# Reading a minibinder interface on VapC

The binder covers a largely helical surface of VapC, a ribonuclease from Hyphomicrobiales, where aromatic side chains lie among charged ones. It is a 74-residue minibinder that meets this surface with a helix, a loop and two strands.

Target sequence: MLLETTIISKFSPDKNEKPSDAVKAWFHEQGEADALYLSAITIAEVEKGMRSLHRRGVIERAKRLNAWLDFILESFGDRILNVDPIVARIAGAMEDMATAKGRHPRLGDVIIAATAKGYGLTVITENLKDFVPLGVAVDLPAVFKP

Starting binder: GYSATIVIRRLPSGLLEFRVETYFHPNGSTDPDDEGDRTEVYEIDIDAPPSRRDDLLAFAQTLAAILVRRLARQ

Folding the sequences together gives this model.
């Protein structure tokens, strides 16, 4: 399973809303099963958020977010999937298809979807409407639903 | 085999420090309480307010499990 950025960010020290016990248990179960992947784009999105906090003078939050990101990098390692040329070609095809249907997906979402498709993974996201049209396997486990 | 231990301490600032210690056991043990012949492989520290203790502990436990799985694959 490839976790979309907002899913992993639920565990960020920068979020006021805490994940439910059911969400925590699900995350632990999938981690124990060695089933979790991230996109390199997720790292870029979190880094941007951390740097925005720092530039706005919210230094303590930026430090905590940076340590959180370092922990993710160390733990996931090679389960953080790169945007190689194969993934990049899939992303270009997805973006062209979406444009032809009158849609304007975020480049980050296109690359995440393309990464999942290139690796045969399902995207886990709360933003189903943003990913389903890209022609990638998408899901949201019941534990995330109100 | 590999094991992980999470150590929590209160910092002078009032924050909690979560330190994840990962060890290699030449004898094949995966028991985090086995302090025998072992070598530290990784150490990662995260700070958080005390109000986030349970959230960060749960997160640290999961990431430690992911890390142990990654190390075992190598």
């Amino acid at each position: 399973m490839l976790l979309e950025t907002t899913i992993i960010s639920k565990f960020s020290p920068d979020k006021n809303e805490k994940p439910s016990d059911a969400v925590k248990a699900w995350f632990h179960e999938q981690g124990e099963a060695d089933a979790l992947y991230l996109s390199a784009i997720t790292i870029a999105e979190v880094e941007k958020g951390m740097r925005s906090l720092h530039r706005r003078g919210v230094i303590e939050r930026a430090k905590r977010l940076n340590a959180w990101l370092d922990f993710i990098l160390e733990s996931f390692g090679d389960r953080i999937l790169n945007v190689d040329p194969i993934v990049a070609r899939i992303a270009g095809a997805m973006e062209d298809m979406a444009t032809a249907k009158g849609r304007h997906p975020r480049l980050g979402d296109v690359i995440i979807a393309a990464t999942a498709k290139g690796y045969g993974l399902t995207v886990i996201t709360e933003n189903l409407k943003d990913f389903v049209p890209l022609g990638v396997a998408v899901d949201l486990p019941a534990v995330f639903k109100p | 085999g590999y094991s992980a231990t999470i150590v929590i301490r209160r910092l002078p600032s009032g924050l909690l420090e979560f330190r994840v210690e990962t060890y290699f056991h030449p004898n094949g043990s995966t028991d985090p309480d086995d302090e025998g012949d072992r070598t530290e492989v990784y150490e990662i520290d995260i700070d958080a307010p005390p109000s986030r203790r349970d959230d960060l502990l749960a997160f640290a436990q999961t990431l430690a499990a992911i890390l142990v799985r990654r190390l075992a694959r190598q």

Every structure and binding effect described here comes from computation, not experiment. Each mutant is compared with the parent sequence, meaning the best design so far. All replacements are in the binder.

## The helix and its flanks

What follows from Ala58Val with Ala60Lys? In the binder helix, Ala58 rests against target Lys24 and Ala60 against target Phe71.

Prediction: Computed binding drops sharply, and no reliable complex emerges. A charge beside Phe71 may be costly, and β-branched valine suits helices poorly, but the two effects cannot be separated.

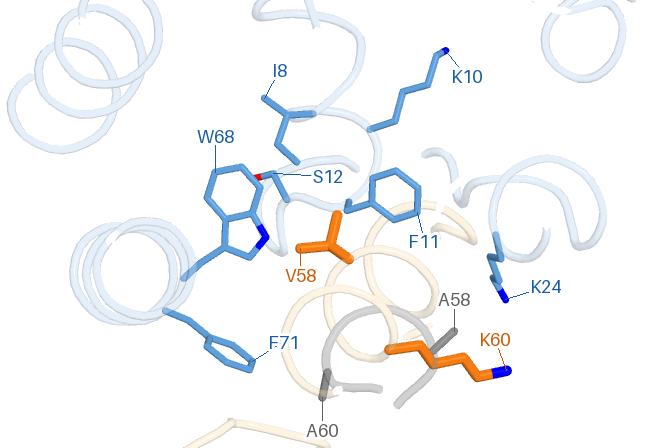
Ala60Lys and Ala58Val overlaid on the parent near target Lys24 and Phe71, with old side chains gray, new ones orange and target residues blue. Dashes in these pictures mark polar contacts in a single prediction; a bond that most other predictions lack is treated as absent in the text.

How does Pro49Gly with Leu67Asp fare? Loop residue Pro49 only grazes target Arg64, while helical Leu67 lies against target Ser75.

Prediction: The pair is predicted to be very damaging, leaving the binder's placement uncertain. Aspartate could be repelled by nearby target Glu74, and glycine could loosen the loop.

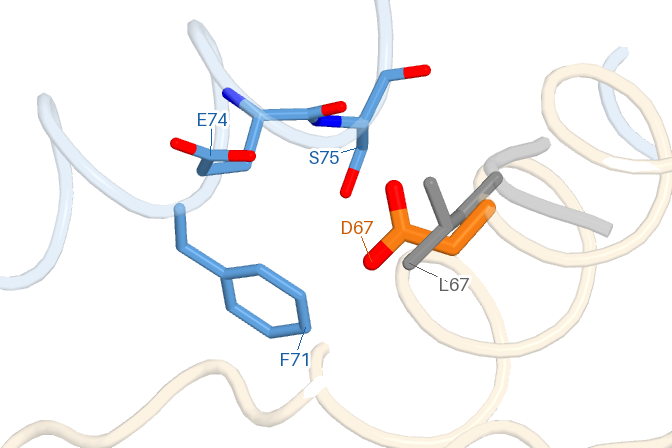
Leu67Asp overlaid on the parent, with target Phe71, Glu74 and Ser75.

What about Tyr42Arg plus Ile66Arg? Tyr42, on the third strand, leans on target Glu74, and helical Ile66 fits against target Gly31, Ser75 and Phe76.

Prediction: The predicted effect is strongly negative, with no dependable binding mode. The snug site around Ile66 may not accept a long, charged side chain, though the loss of the tyrosine could also matter.

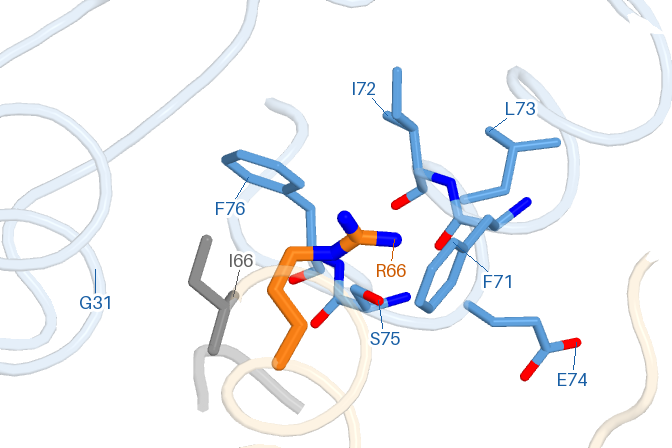
Ile66Arg overlaid on the parent, with target Gly31, Ser75 and Phe76.

## The middle of the helix

What does Thr62Leu do alone? Thr62 touches target Phe27 and His28 and forms a hydrogen bond with the histidine.

Prediction: Computed binding goes down. Leucine contacts target Phe11 and Phe27 but cannot make the hydrogen bond. Binder Phe59 and Leu63 lose touch with Phe27, and binder Ser51 loses its backbone bond to target Lys18. The larger side chain probably displaces its neighbors as well as giving up a polar contact.

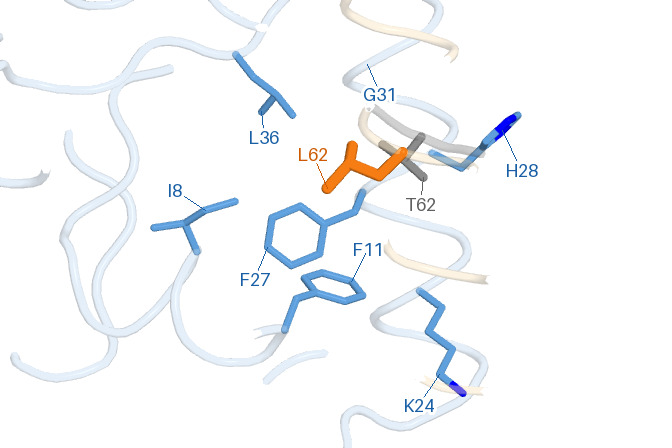
Thr62Leu with target Phe11, Phe27 and His28.

How does Leu63Gln compare? Leu63 nestles among target Phe27, Phe71, Ile72 and Ser75, and its backbone hydrogen-bonds to Ser75.

Prediction: This single replacement is predicted to be severely harmful, and the complex cannot be modelled with confidence. A polar amide is probably a poor fit for such a hydrophobic pocket.

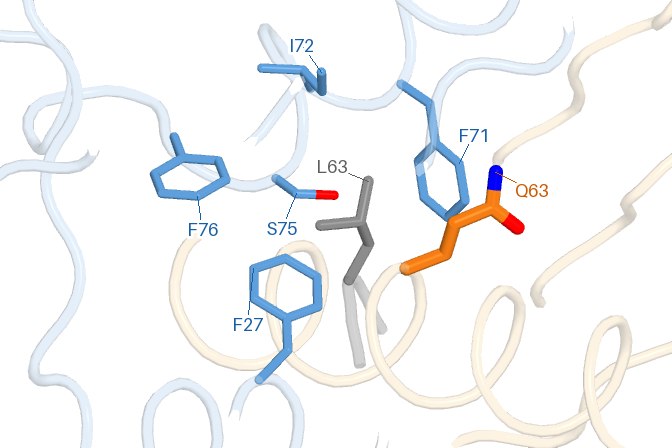
Leu63Gln overlaid on the parent, among target Phe27, Phe71, Ile72, Ser75 and Phe76.

What happens with Asp54Thr and Leu63Ile? Helical Asp54 just brushes target Lys24, and Leu63 occupies the same pocket as before.

Prediction: Computed binding falls steeply, with no trustworthy placement. Isoleucine is as hydrophobic as leucine but branches closer to the backbone, so shape may matter here. The loss of aspartate's charge could contribute too.

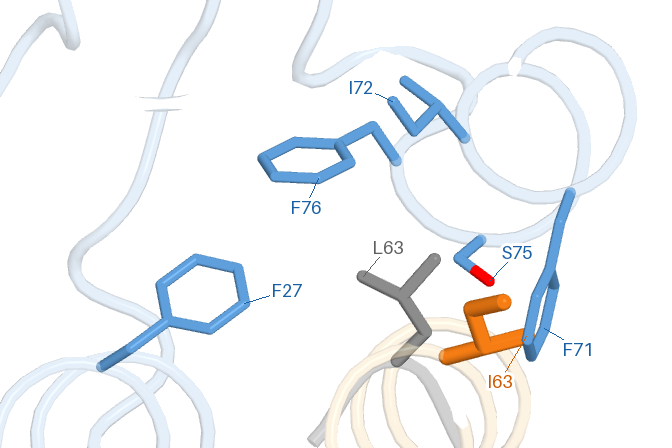
Leu63Ile overlaid on the parent, among target Phe27, Phe71, Ile72, Ser75 and Phe76.

## The helix's C-terminal half and its neighbors

What is the effect of Thr62Ser with Arg69Phe? Thr62 contacts target Phe27 and His28, while Arg69, further along the helix, lies against target Asp34.

Prediction: The combination is predicted to be highly damaging and gives no convincing complex. Serine keeps a hydroxyl but lacks threonine's methyl group, and phenylalanine removes a positive charge from beside an acid. Either could be responsible.

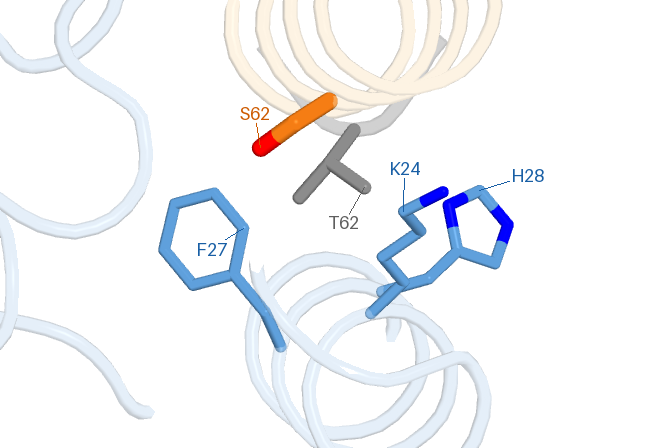
Thr62Ser overlaid on the parent, with target Lys24, Phe27 and His28.

How does Glu21Gln with Leu67Gln fare? Glu21, on the second strand, has no lasting target contact, and Leu67 rests on target Ser75.

Prediction: The pair is predicted to be advantageous, and this mutant becomes the parent sequence. Gln67 touches target Ser75 and Glu74 and hydrogen-bonds to the latter, while Gln21 stays off the interface. Binder Ile44 now reaches target Ala67, and binder Arg70 bonds to the backbone of Ser75. A neutral hydrogen-bond donor plausibly suits this acidic edge, although Gln67 is not tested alone.

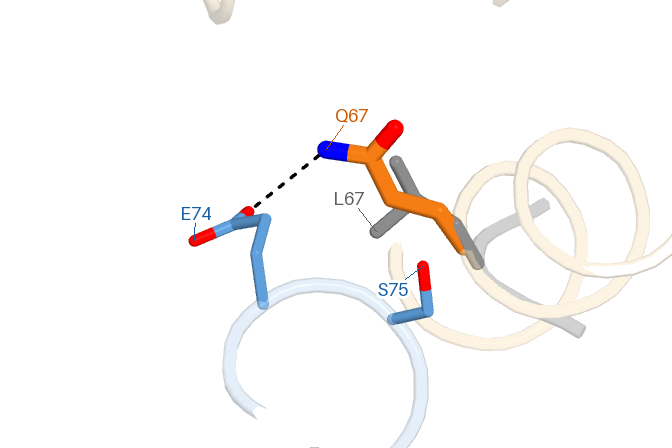
Leu67Gln beside target Glu74 and Ser75.

What comes of Phe59Gln plus Arg69Glu? Helical Phe59 sits among target Phe11, Phe27, Trp68 and Ile72. Arg69 now touches target Glu32 and Asp34 and bonds to the backbone of Glu32.

Prediction: The predicted effect is heavily negative, and the binder finds no clear position. Likely causes are the removal of a ring from an aromatic cluster and the placing of an acid beside two others.

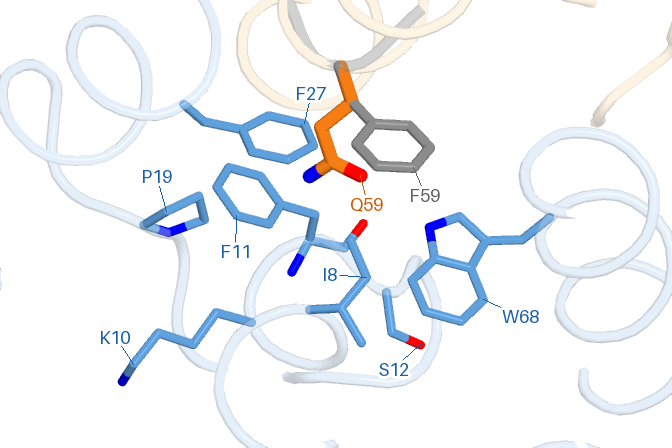
Phe59Gln overlaid on the parent, near target Phe11, Phe27 and Trp68.

## Where strands, loop and helix meet the target

What do Tyr42Asp and Ala58Glu do together? Tyr42 now covers target Phe71 and Glu74, and Ala58 touches target Lys24.

Prediction: Computed binding goes far down, even though Glu58 forms a salt bridge with Lys24. Asp42 gives up the tyrosine's packing and sits near the like charge of Glu74. Binder Gln67 loses its hydrogen bond to Glu74, and binder Ile44 shifts away from target Ala67 and Asp70. These losses seem to outweigh the new ion pair.

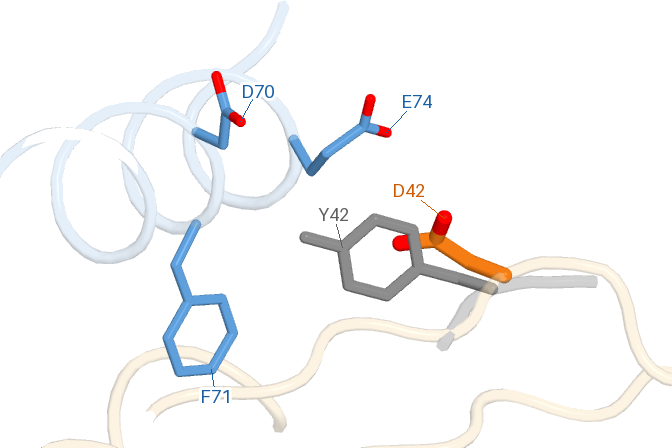
Tyr42Asp with target Asp70, Phe71 and Glu74.

What about Ala48Gln with Ala65Gly? Ala48, on the third strand, skims target Arg64, and helical Ala65 lightly touches target His28 and Glu32.

Prediction: These replacements are predicted to be very harmful. Gln48 only brushes target Pro13 and Arg64, and Gly65 holds no contact. Packing elsewhere is both gained and lost, so the contacts do not readily explain so large a drop. Glycine may destabilize the helix.

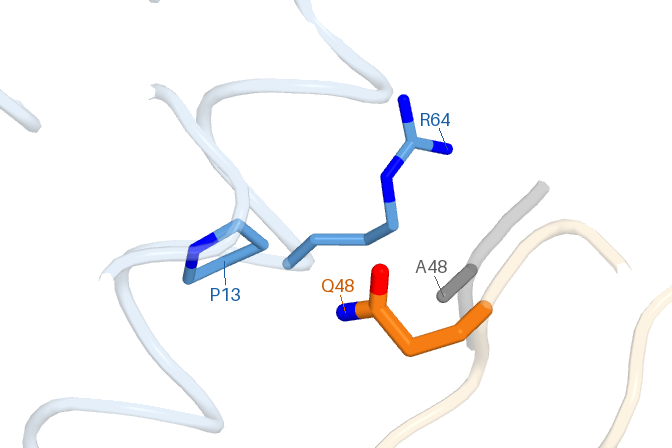
Ala48Gln near target Pro13 and Arg64.

How does Ala60Leu fare? In the current parent sequence, Ala60 makes only slight contact with target Phe71.

Prediction: The predicted effect is positive, and Leu60 is carried forward. It packs against Phe71, while binder Phe59 gains target Ile8 and the backbone of binder Asp47 bonds to target Arg64. Some packing by binder Ile44, Ile46 and Leu63 is lost. Leucine probably fills space beside the ring without bringing a charge, as the earlier lysine did.

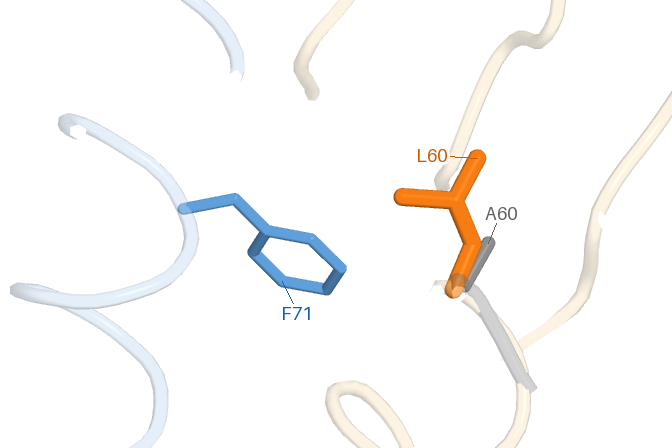
Ala60Leu beside target Phe71.

What does Ser51Glu do? Loop residue Ser51 hydrogen-bonds through its backbone to target Lys18.

Prediction: The replacement is predicted to be tolerated, with computed binding about level, so the parent sequence keeps serine. Glu51 makes the same bond and adds no salt bridge. A backbone contact presumably depends little on the side chain.

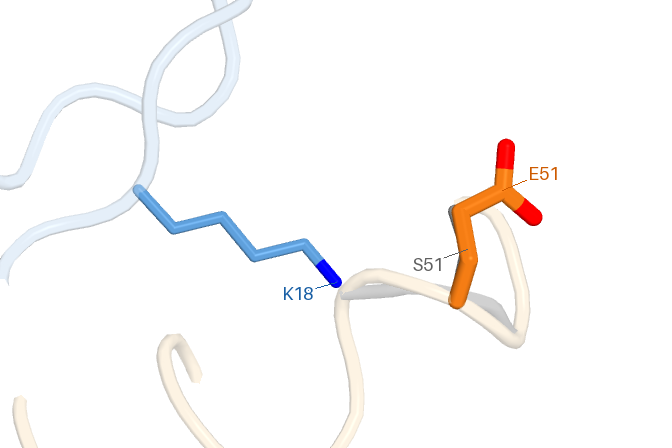
Ser51Glu beside target Lys18.

What follows from Ile44Asp with Thr62Trp? Ile44, on the third strand, lies against target Ala67 and Phe71. Thr62 still touches target Phe27 and bonds to His28.

Prediction: Computed binding falls a long way, and no credible complex is found. Aspartate puts a charge on a hydrophobic patch, and tryptophan is probably too bulky for the threonine's site. Their shares of the loss are unknown.

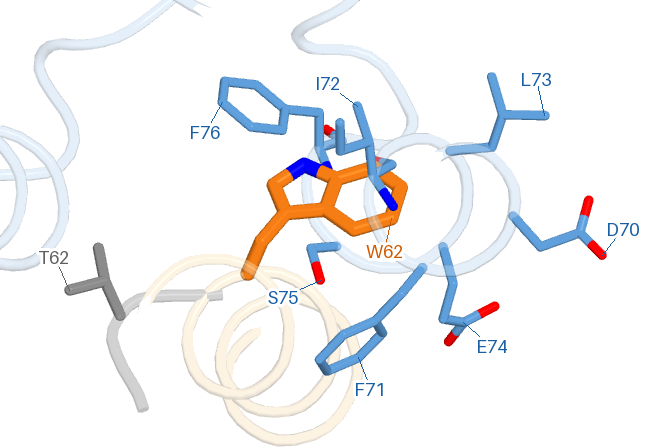
Thr62Trp overlaid on the parent, with target residues Asp70 through Phe76.

## The outer sheet and the rim

How do Glu17Arg and Glu40Leu fare together? These glutamates, on the second and third strands, make no persistent contact with the target.

Prediction: The pair is predicted to be helpful and joins the parent sequence. Neither new residue makes steady contact either. Binder Ile44, Ile46 and Asp47 gain packing on target Asp70, Phe71 and Arg64 respectively, while Asp47, Ser51 and Arg52 of the binder each lose a hydrogen bond. The contacts offer no clear explanation, so overall charge or sheet stability may be involved.

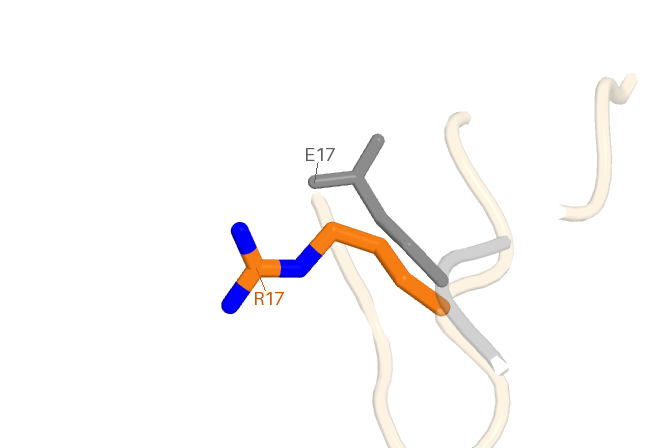
Glu17Arg, with no target residue close enough to be drawn.

What is the effect of Asp47Tyr with Arg73Gln? Asp47, on the third strand, rests against target Arg64. Arg73, near the helix's end, lies close to the like charge of target Arg79.

Prediction: Computed binding goes down, and both replacements are dropped. Tyr47 still touches Arg64, Gln73 has no stable contact, and binder Ile46 loses target Phe71. Relieving one repulsion may not make up for lost packing and the removal of an acid beside Arg64.

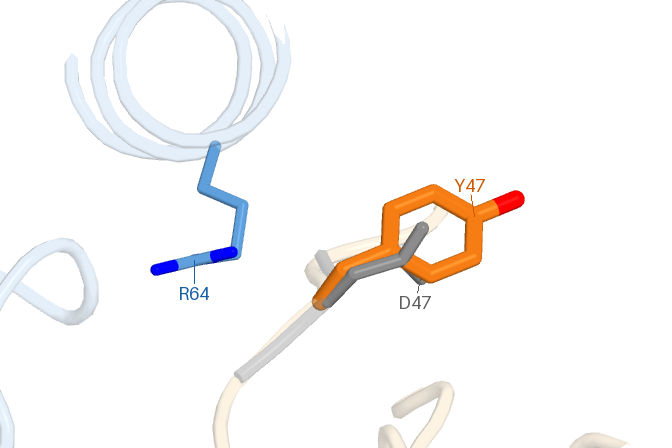
Asp47Tyr beside target Arg64.

## What the target asks of a binder

The best design carries Glu17Arg, Glu21Gln, Glu40Leu, Ala60Leu and Leu67Gln. Its predicted binding is far better than that of the starting binder, and its interface is modelled with confidence.

Final binder: GYSATIVIRRLPSGLLRFRVQTYFHPNGSTDPDDEGDRTLVYEIDIDAPPSRRDDLLAFLQTLAAIQVRRLARQ

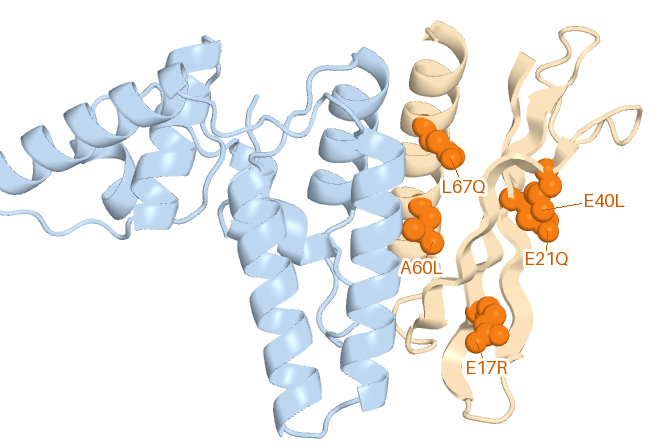
The whole final complex, with the target pale blue, the binder pale orange and side chains that differ from the start as orange spheres.

The predictions favor a hydrophobic center, with binder Phe59 and Leu63 set into the surface formed by target Phe11, Phe27, Trp68, Phe71 and Ile72. Binder Val20, Tyr42, Ile44, Ile46 and Leu60 surround Phe71, and leucine does better than alanine at position 60.

Around this center they favor well-matched polar groups: a small hydrogen-bonding threonine at binder position 62 for target His28, glutamine at 67 and arginine at 70 for target Glu74, and arginine at 69 for target Glu32 and Asp34. In the binder loop, Arg52 bonds to the target backbone, while position 51 accepts serine or glutamate.

The predictions argue against a polar side chain at binder position 63 and extra bulk at 62. Less certainly, because these replacements come in pairs, they disfavor charges in the hydrophobic patch, acids facing the target's acidic rim and glycine within the helix.